# Shaping a minibinder against GldH

Let's begin with the surface the binder covers on GldH, a gliding motility lipoprotein from Bacteroides. Most of it is a greasy helix near the N terminus, rich in leucine and isoleucine. Beside that helix lies a patch of strands that presents a tryptophan.

Here is the target: MKNQPKNKTSLLKSLILLFIASLYTACDEQTVYHSFQSLPTEGWQRNDTLFFNVSVADSATLYNVSVEVRNRNNYPYQNLPLLIYYDSPEVPNIKRDTLELRLADNAGIWLGDGWGGLYQSTLPAGFIRIGKAGEYRFKIIHLLPDEVLPGINDVGIKLKR

And here is our starting binder, with 81 residues and four helices: SNYPYDPKSEEEAFDFMKEQYEKVKEKGPDIAFDEFVEKLKRYGVEFTEKELVQVAFAMRILEGATDEQFEKAFKKAWAAL

The predicted pose of the binder on its target:
């Protein structure tokens, strides 16, 4: 007798997804946040801010911030300038310095680690001081003149102690 | 094979995950991903396209992982299950 497959989450699927999440932190125990936001296929609008909501459970003094980008082959530039800023629980729009991510070398070869037409690059973005537990909201915009920037698939933030 | 496979014990779950990790080490992340997707299909386990992208990049992290890092990630995942 042919039964229709049930659409429920199996124990194995839950294990795999939990393992993936755990892998990001277990390979580096100092990592407290690591997540990506996907951009629309049509592009990243100049005024489109990416938001990353980070729950900080303890008041560790300094965190290393890294930005990660996955670009497609149709990204038209060698570099990607970004602005990163954040809201603390008490103060909004704490600004950070701009970042210049280099995505391709001078010959136009992608520098990122590649899979399936996506290339992942990581750039250290400096330190932030987090003196209070709470919700922190990180915000990223691109600083290119393009109204709609093609070729960026995902942008991520990683925080490490 | 119309019902999703579920491991019966921590040992069975570990063996399944270890097999995938060792495939990444032996054959690289691209081949390991393709074989993993085929195994999920045989086991009746469905992943969305977005979840499969996460698996693909996780395979690249696993390529650089040590046995200790793999085991720590597994134990953490199992404890959260």
């Amino acid at each position: 007798m042919k039964n229709q497959p049930k659409n429920k989450t199996s124990l194995l699927k839950s294990l795999i997804l939990l393992f993936i999440a755990s892998l990001y932190t277990a390979c580096d125990e100092q990592t407290v946040y690591h997540s990506f936001q996907s951009l629309p296929t049509e592009g990243w609008q100049r005024n489109d801010t990416l938001f990353f909501n980070v729950s900080v459970a303890d008041s560790a003094t300094l965190y290393n911030v890294s930005v990660e980008v996955r670009n497609r082959n149709n990204y038209p530039y060698q570099n990607l300038p970004l602005l990163i800023y954040y809201d603390s629980p008490e103060v909004p729009n704490i600004k950070r310095d701009t970042l210049e991510l280099r995505l391709a070398d001078n010959a136009g070869i992608w520098l990122g680690d590649g899979w399936g037409g996506l290339y992942q690059s990581t750039l250290p973005a400096g330190f932030i001081r987090i003196g209070k537990a709470g919700e922190y909201r990180f915000k990223i915009i691109h600083l290119l003149p393009d109204e709609v920037l093609p070729g960026i698939n995902d942008v991520g933030i990683k925080l490490k102690r | 094979s119309n019902y999703p496979y579920d491991p019966k014990s921590e040992e069975e779950a570990f063996d399944f995950m270890k097999e995938q990790y060792e495939k990444v080490k032996e054959k690289g992340p691209d081949i390991a991903f393709d074989e993993f997707v085929e195994k999920l299909k045989r086991y009746g386990v469905e992943f969305t396209e977005k979840e499969l992208v996460q698996v693909a990049f996780a395979m690249r992290i696993l390529e650089g992982a040590t046995d200790e890092q793999f085991e720590k990630a597994f134990k953490k995942a199992w404890a959260a299950l």

The structures and outcomes we discuss all come from computation, not from measurement. Each candidate makes one or two swaps in the working design, the best binder so far, and is compared with it. Residues belong to the binder unless I assign them to the target.

## Along the target helix and beside the tryptophan

We start in helix 3, with Met59 to Phe and Ile61 to Lys. Predicted binding is essentially unchanged. Position 59 makes no lasting contact with the target, whichever side chain it carries. Lys61 lies against target Leu23 and Tyr24 just as isoleucine does, presumably using the hydrocarbon stretch of its side chain. Elsewhere, Tyr3 lets go of target Lys8. We keep the starting design.

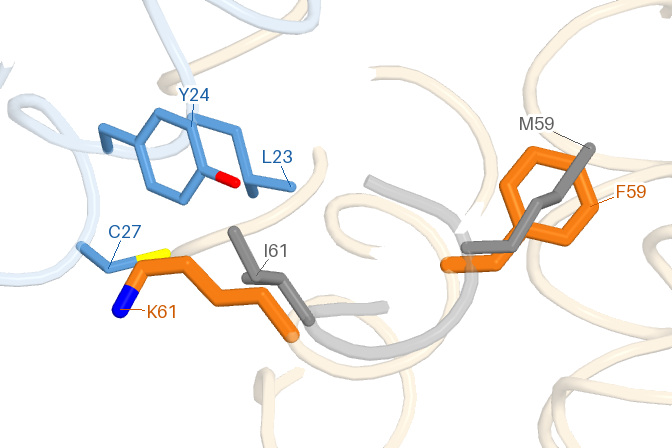
Ile61 to Lys and Met59 to Phe with target Leu23, Tyr24 and Cys27, showing old side chains in gray, new ones in orange and target residues in blue. Dashes in these pictures mark polar contacts in a single prediction; the text goes by what most predictions agree on, which may be fewer bonds.

The next candidate combines Asp30 to Glu, in helix 2, with Phe47 to Asp, in the following loop. Here predicted binding is reduced. Asp30 normally hydrogen-bonds to target Trp115, while Phe47 covers target Lys13, Ile16 and Leu17. This candidate cannot be placed reliably on the target, so its contacts are unknown. Putting a charge on that greasy patch is a plausible cost, but either swap could be responsible.

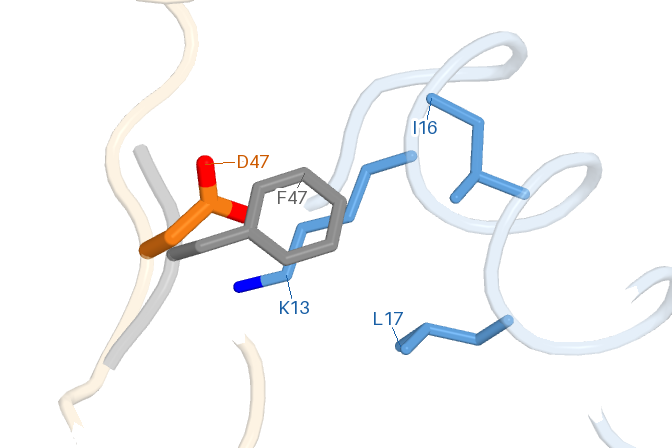
Phe47 to Asp beside target Lys13, Ile16 and Leu17, with the candidate laid onto the earlier design's pose.

Now take Ala56 to Tyr, in helix 3. Predicted binding stays about level. Alanine touches only target Trp115, whereas tyrosine also reaches target Gly114 and hydrogen-bonds to its backbone. Arg60 trades its own bond to that backbone for a salt bridge with target Asp113, and Tyr3 loses target Lys8. Perhaps gains and losses cancel, and the working design stands.

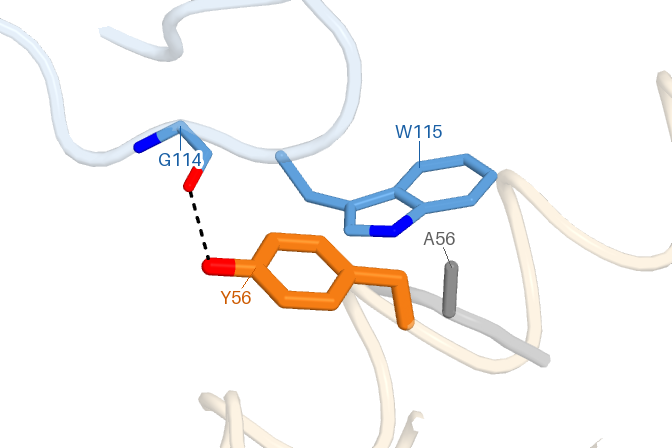
Ala56 to Tyr next to target Gly114 and Trp115.

With Tyr5 to Phe in the opening loop and Lys76 to Glu in helix 4, predicted binding is practically unchanged. Phe5 only grazes target Leu12, where tyrosine rests firmly. Glu76 loses lysine's hydrogen bond to target Thr25 and most of its contact with target Ser22. These contacts seem dispensable in this setting, but the swaps offer nothing to keep.

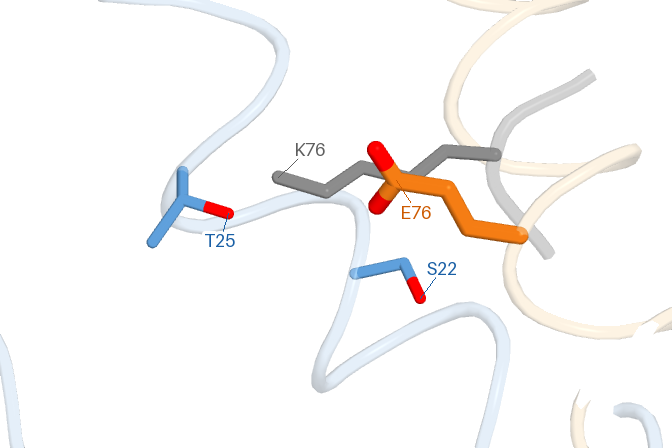
Lys76 to Glu near target Ser22 and Thr25.

Next we pair Ala56 to Tyr with Gln69 to Ala, in helix 4. Predicted binding is improved. Tyr56 again lies on target Gly114 and Trp115, and now Leu52 and Val53 join it around the tryptophan. Ala69 gives up glutamine's hydrogen bond to the backbone of target Cys27 and merely brushes target Ala26 and Asp28. Since Tyr56 alone makes little difference, the swap at 69 matters, independently or together with it. A shorter side chain may let the binder settle more comfortably. Both swaps enter the working design.

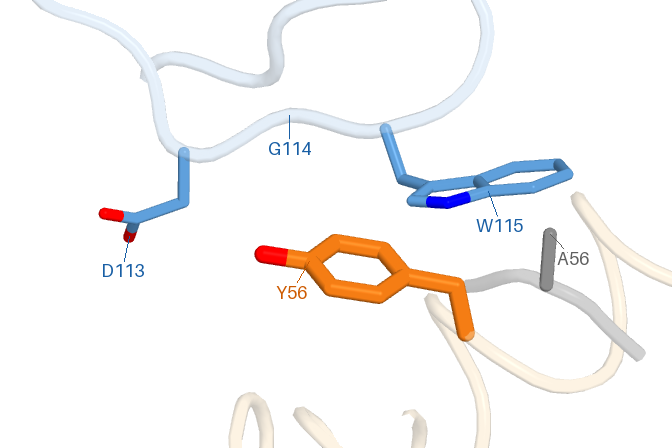
Ala56 to Tyr with target Asp113, Gly114 and Trp115.

## Around the two ends of the target helix

Consider Phe36 to Trp, in helix 2, together with Ile61 to His. The pair reduces predicted binding. Trp36 meets target Ile16 as phenylalanine does. In the working design, Ile61 touches target Tyr24 and His34, while histidine touches target Leu23 and Tyr24. Elsewhere, Gln54 loses target Ile20 and Leu40 gains a contact with target Ile16. These exchanges offer no clear reason for the decline, and we keep neither swap.

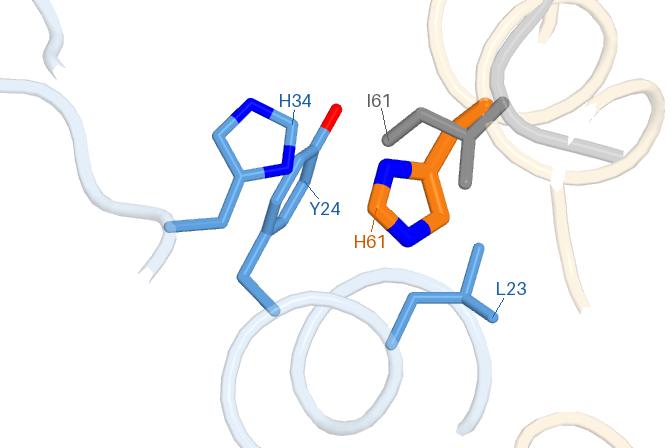
Ile61 to His among target Leu23, Tyr24 and His34.

Where helix 3 runs into a loop, we try Gly64 to Asp and Ala65 to Ile, and predicted binding is improved. Neither original residue has a steady partner. Asp64 now comes just within reach of target Lys158, and Ile65 skims target Leu23 and Asp28. Charge attraction and a little extra hydrophobic cover could both help, though such light contacts explain little. We carry both swaps forward.

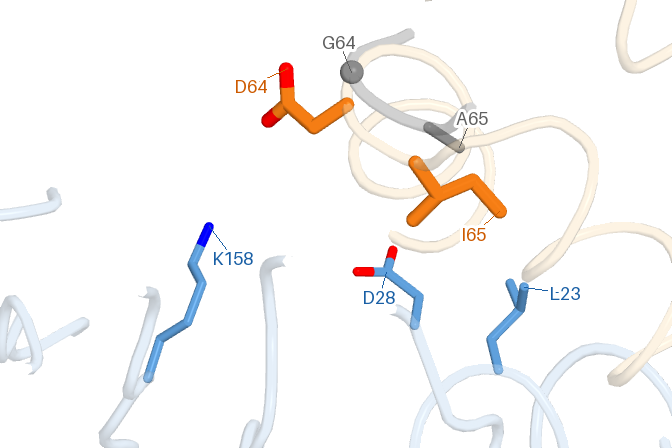
Gly64 to Asp and Ala65 to Ile near target Leu23, Asp28 and Lys158.

Another candidate brings Tyr5 to Trp and Ala69 to Glu. Predicted binding is sharply reduced. Either ring at position 5 rests on target Leu12. Ala69, however, now sits against target Asp28, so glutamate puts one negative charge beside another. Repulsion is the natural inference, although the bulkier tryptophan may contribute.

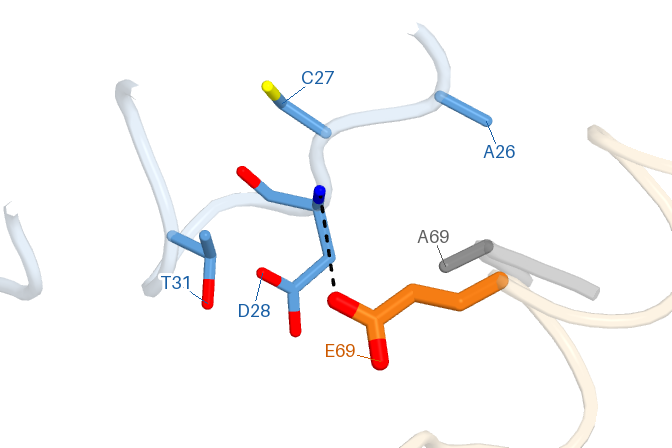
Ala69 to Glu with target Ala26, Cys27, Asp28 and Thr31.

Swapping Asp6 to Ile in the opening loop and Glu49 to Ser in helix 3 leaves predicted binding greatly reduced. Asp6 hydrogen-bonds to the backbone of target Leu11, at the start of the helix, where exposed amide groups generally welcome a carboxylate. Isoleucine still touches that leucine, but its side chain cannot make the bond. Meanwhile, Glu49 lies against target Trp115, which the shorter serine scarcely reaches. Both losses may count.

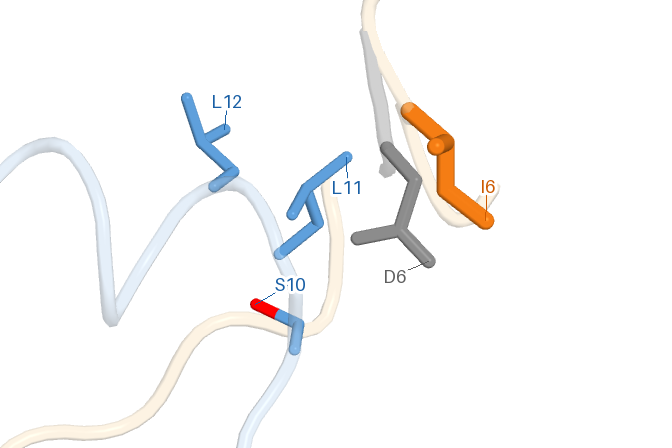
Asp6 to Ile beside target Ser10, Leu11 and Leu12.

## Across the strands and the helix face

We turn to Arg60 to Asn, in helix 3, with Lys76 to Asp. The result is a large reduction in predicted binding. Arg60 forms a salt bridge with target Asp113, which short, neutral asparagine cannot replace. Asp76 loses the hydrogen bond to target Thr25 and hardly meets target Ser22. Recall that glutamate at 76 is tolerated with similar losses. That points toward Arg60, though both the acid and the surrounding design differ here.

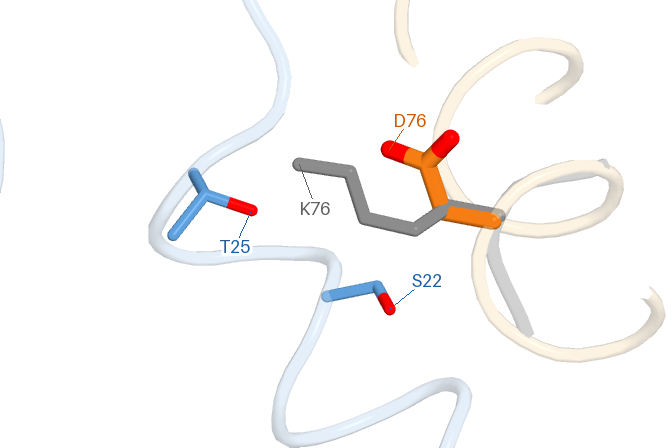
Lys76 to Asp near target Ser22 and Thr25.

For Phe16 to Trp, in helix 1, and Ile61 to Phe, predicted binding is reduced. Trp16 keeps the contact with target Leu12 and adds target Ile16. Phe61 meets the same target residues as isoleucine now does: Leu23, Tyr24 and His34. The contacts do not explain the decline, and they remind us that touching more need not mean fitting better.

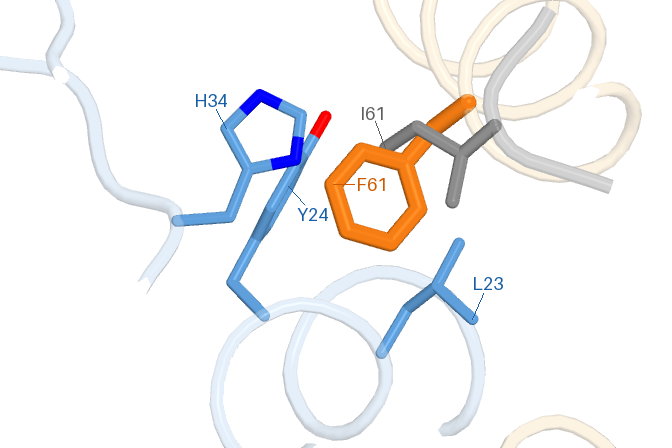
Ile61 to Phe among target Leu23, Tyr24 and His34.

Now come Glu51 to Leu, in helix 3, and Ala77 to Ile, in helix 4. Predicted binding is strongly reduced. Leu51 stays against target Leu17 but forfeits glutamate's salt bridge with target Lys13. Ile77 keeps alanine's contacts with target Leu18 and Phe19 and adds target Ser22, while nearby Ala73 loses target Ser22 and Leu23. The branched side chain may wedge the helices apart, but we cannot separate that from the missing charge.

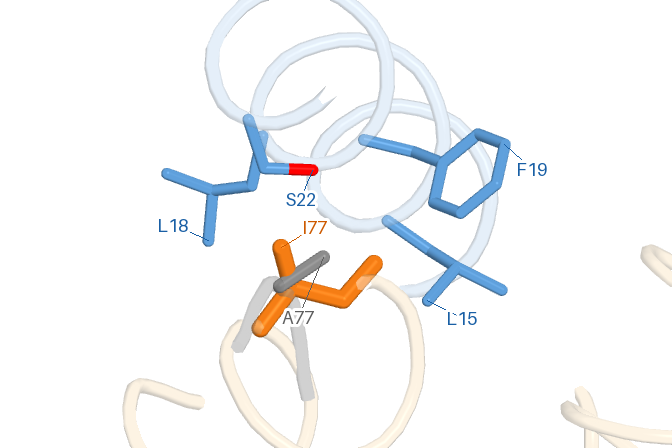
Ala77 to Ile facing target Leu15, Leu18, Phe19 and Ser22.

When we combine Phe33 to Arg, in helix 2, with Tyr56 to Ala, predicted binding is reduced by a wide margin. Both original rings lie on target Trp115, and neither replacement holds any steady contact. Glu49 slips off the tryptophan as well. The likely cost is the dismantling of the cluster around that large ring, with each swap's share unknown.

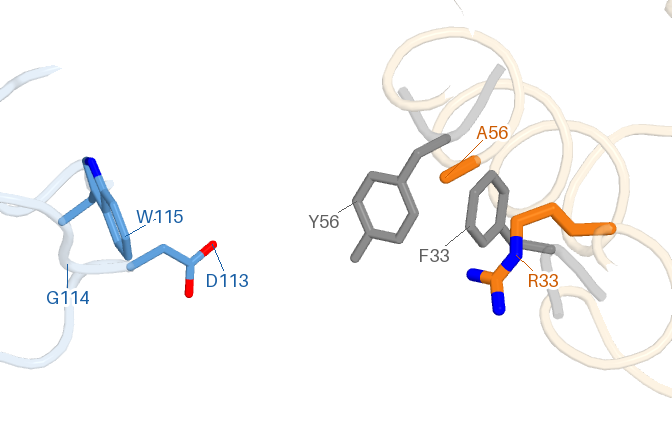
Tyr56 to Ala and Phe33 to Arg with target Asp113, Gly114 and Trp115.

Take Val53 to Glu, in helix 3, alongside Ala80 to Met, in helix 4. This candidate has reduced predicted binding. Valine touches both target Trp115 and Leu118, whereas glutamate keeps only the tryptophan. Position 80 contacts target Leu18 either way. A charge probably suits the hydrophobic site at 53 poorly, though methionine may share the cost.

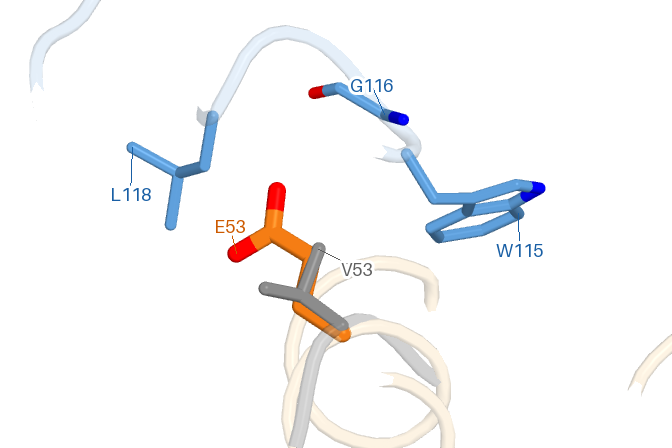
Val53 to Glu beside target Trp115, Gly116 and Leu118.

Met17 to Leu, in helix 1, and Ala77 to Gly leave predicted binding much the same. The binder's Leu17 retains target Leu15 and Phe19 but loses target Ile16, which Phe16 picks up. Gly77 exchanges alanine's contacts with target Leu18 and Phe19 for a backbone hydrogen bond to target Ser22. These rearrangements seem to balance, and the working design stays as it is.

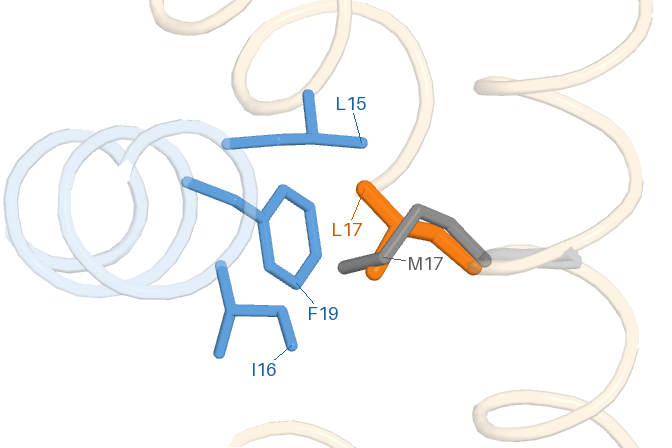
Met17 to Leu facing target Leu15, Ile16 and Phe19.

Now we try Ile61 to Lys by itself. Predicted binding is improved. Lysine preserves isoleucine's contacts with target Leu23, Tyr24 and His34, and adds a hydrogen bond to that histidine. Its flexible chain plausibly supplies packing and a polar tip in a way the histidine and phenylalanine rings do not. In our first candidate, lysine comes with Phe59 in a different background and does not reach target His34, which may explain the lack of gain there. We keep this swap.

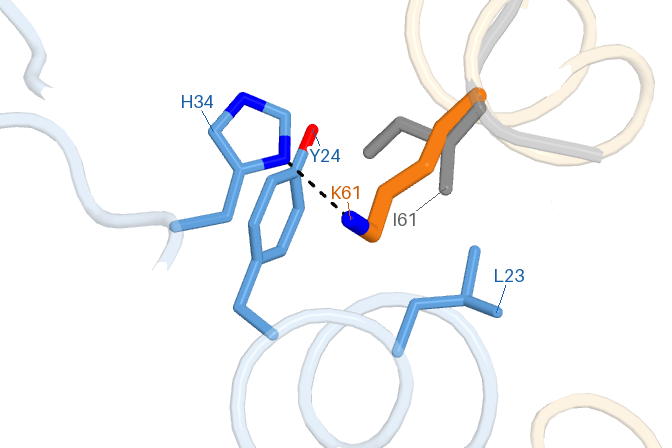
Ile61 to Lys among target Leu23, Tyr24 and His34.

## The whole interface

That candidate is the best overall, with predicted binding greatly improved over the start and a confidently modelled interface. It carries Ala56 to Tyr, Ile61 to Lys, Gly64 to Asp, Ala65 to Ile and Gln69 to Ala. In this model, Asp64 forms salt bridges with target Lys158 and Lys160.

Here is its sequence: SNYPYDPKSEEEAFDFMKEQYEKVKEKGPDIAFDEFVEKLKRYGVEFTEKELVQVYFAMRKLEDITDEAFEKAFKKAWAAL

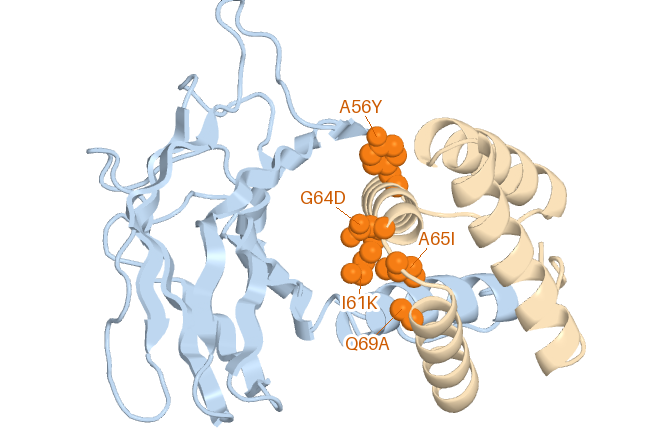
The whole final complex, with the target pale blue, the binder pale orange and side chains that differ from the start as orange spheres.

So what does this target want? Along its helix, the predictions favor a hydrophobic lining that includes Met17, Phe36, Phe47, Leu62 and Phe74, with a small residue at 77. Around target Trp115, they favor aromatic and aliphatic cover from Phe33, Val53 and Tyr56.

At the edges, they favor matched polar partners: Asp6 for the backbone at the start of the target helix, Glu51 for target Lys13, Arg60 for target Asp113, Lys61 for target His34, and Asp64 for the target's pair of lysines. Position 69 does best small and neutral.

The predictions argue against charges at 33, 47 and 53, an acid beside target Asp28, rings at 61 and extra bulk at 77. Those warnings come from paired swaps, so treat them as likely readings. The clearest single preference is for lysine at 61, once it can reach target His34.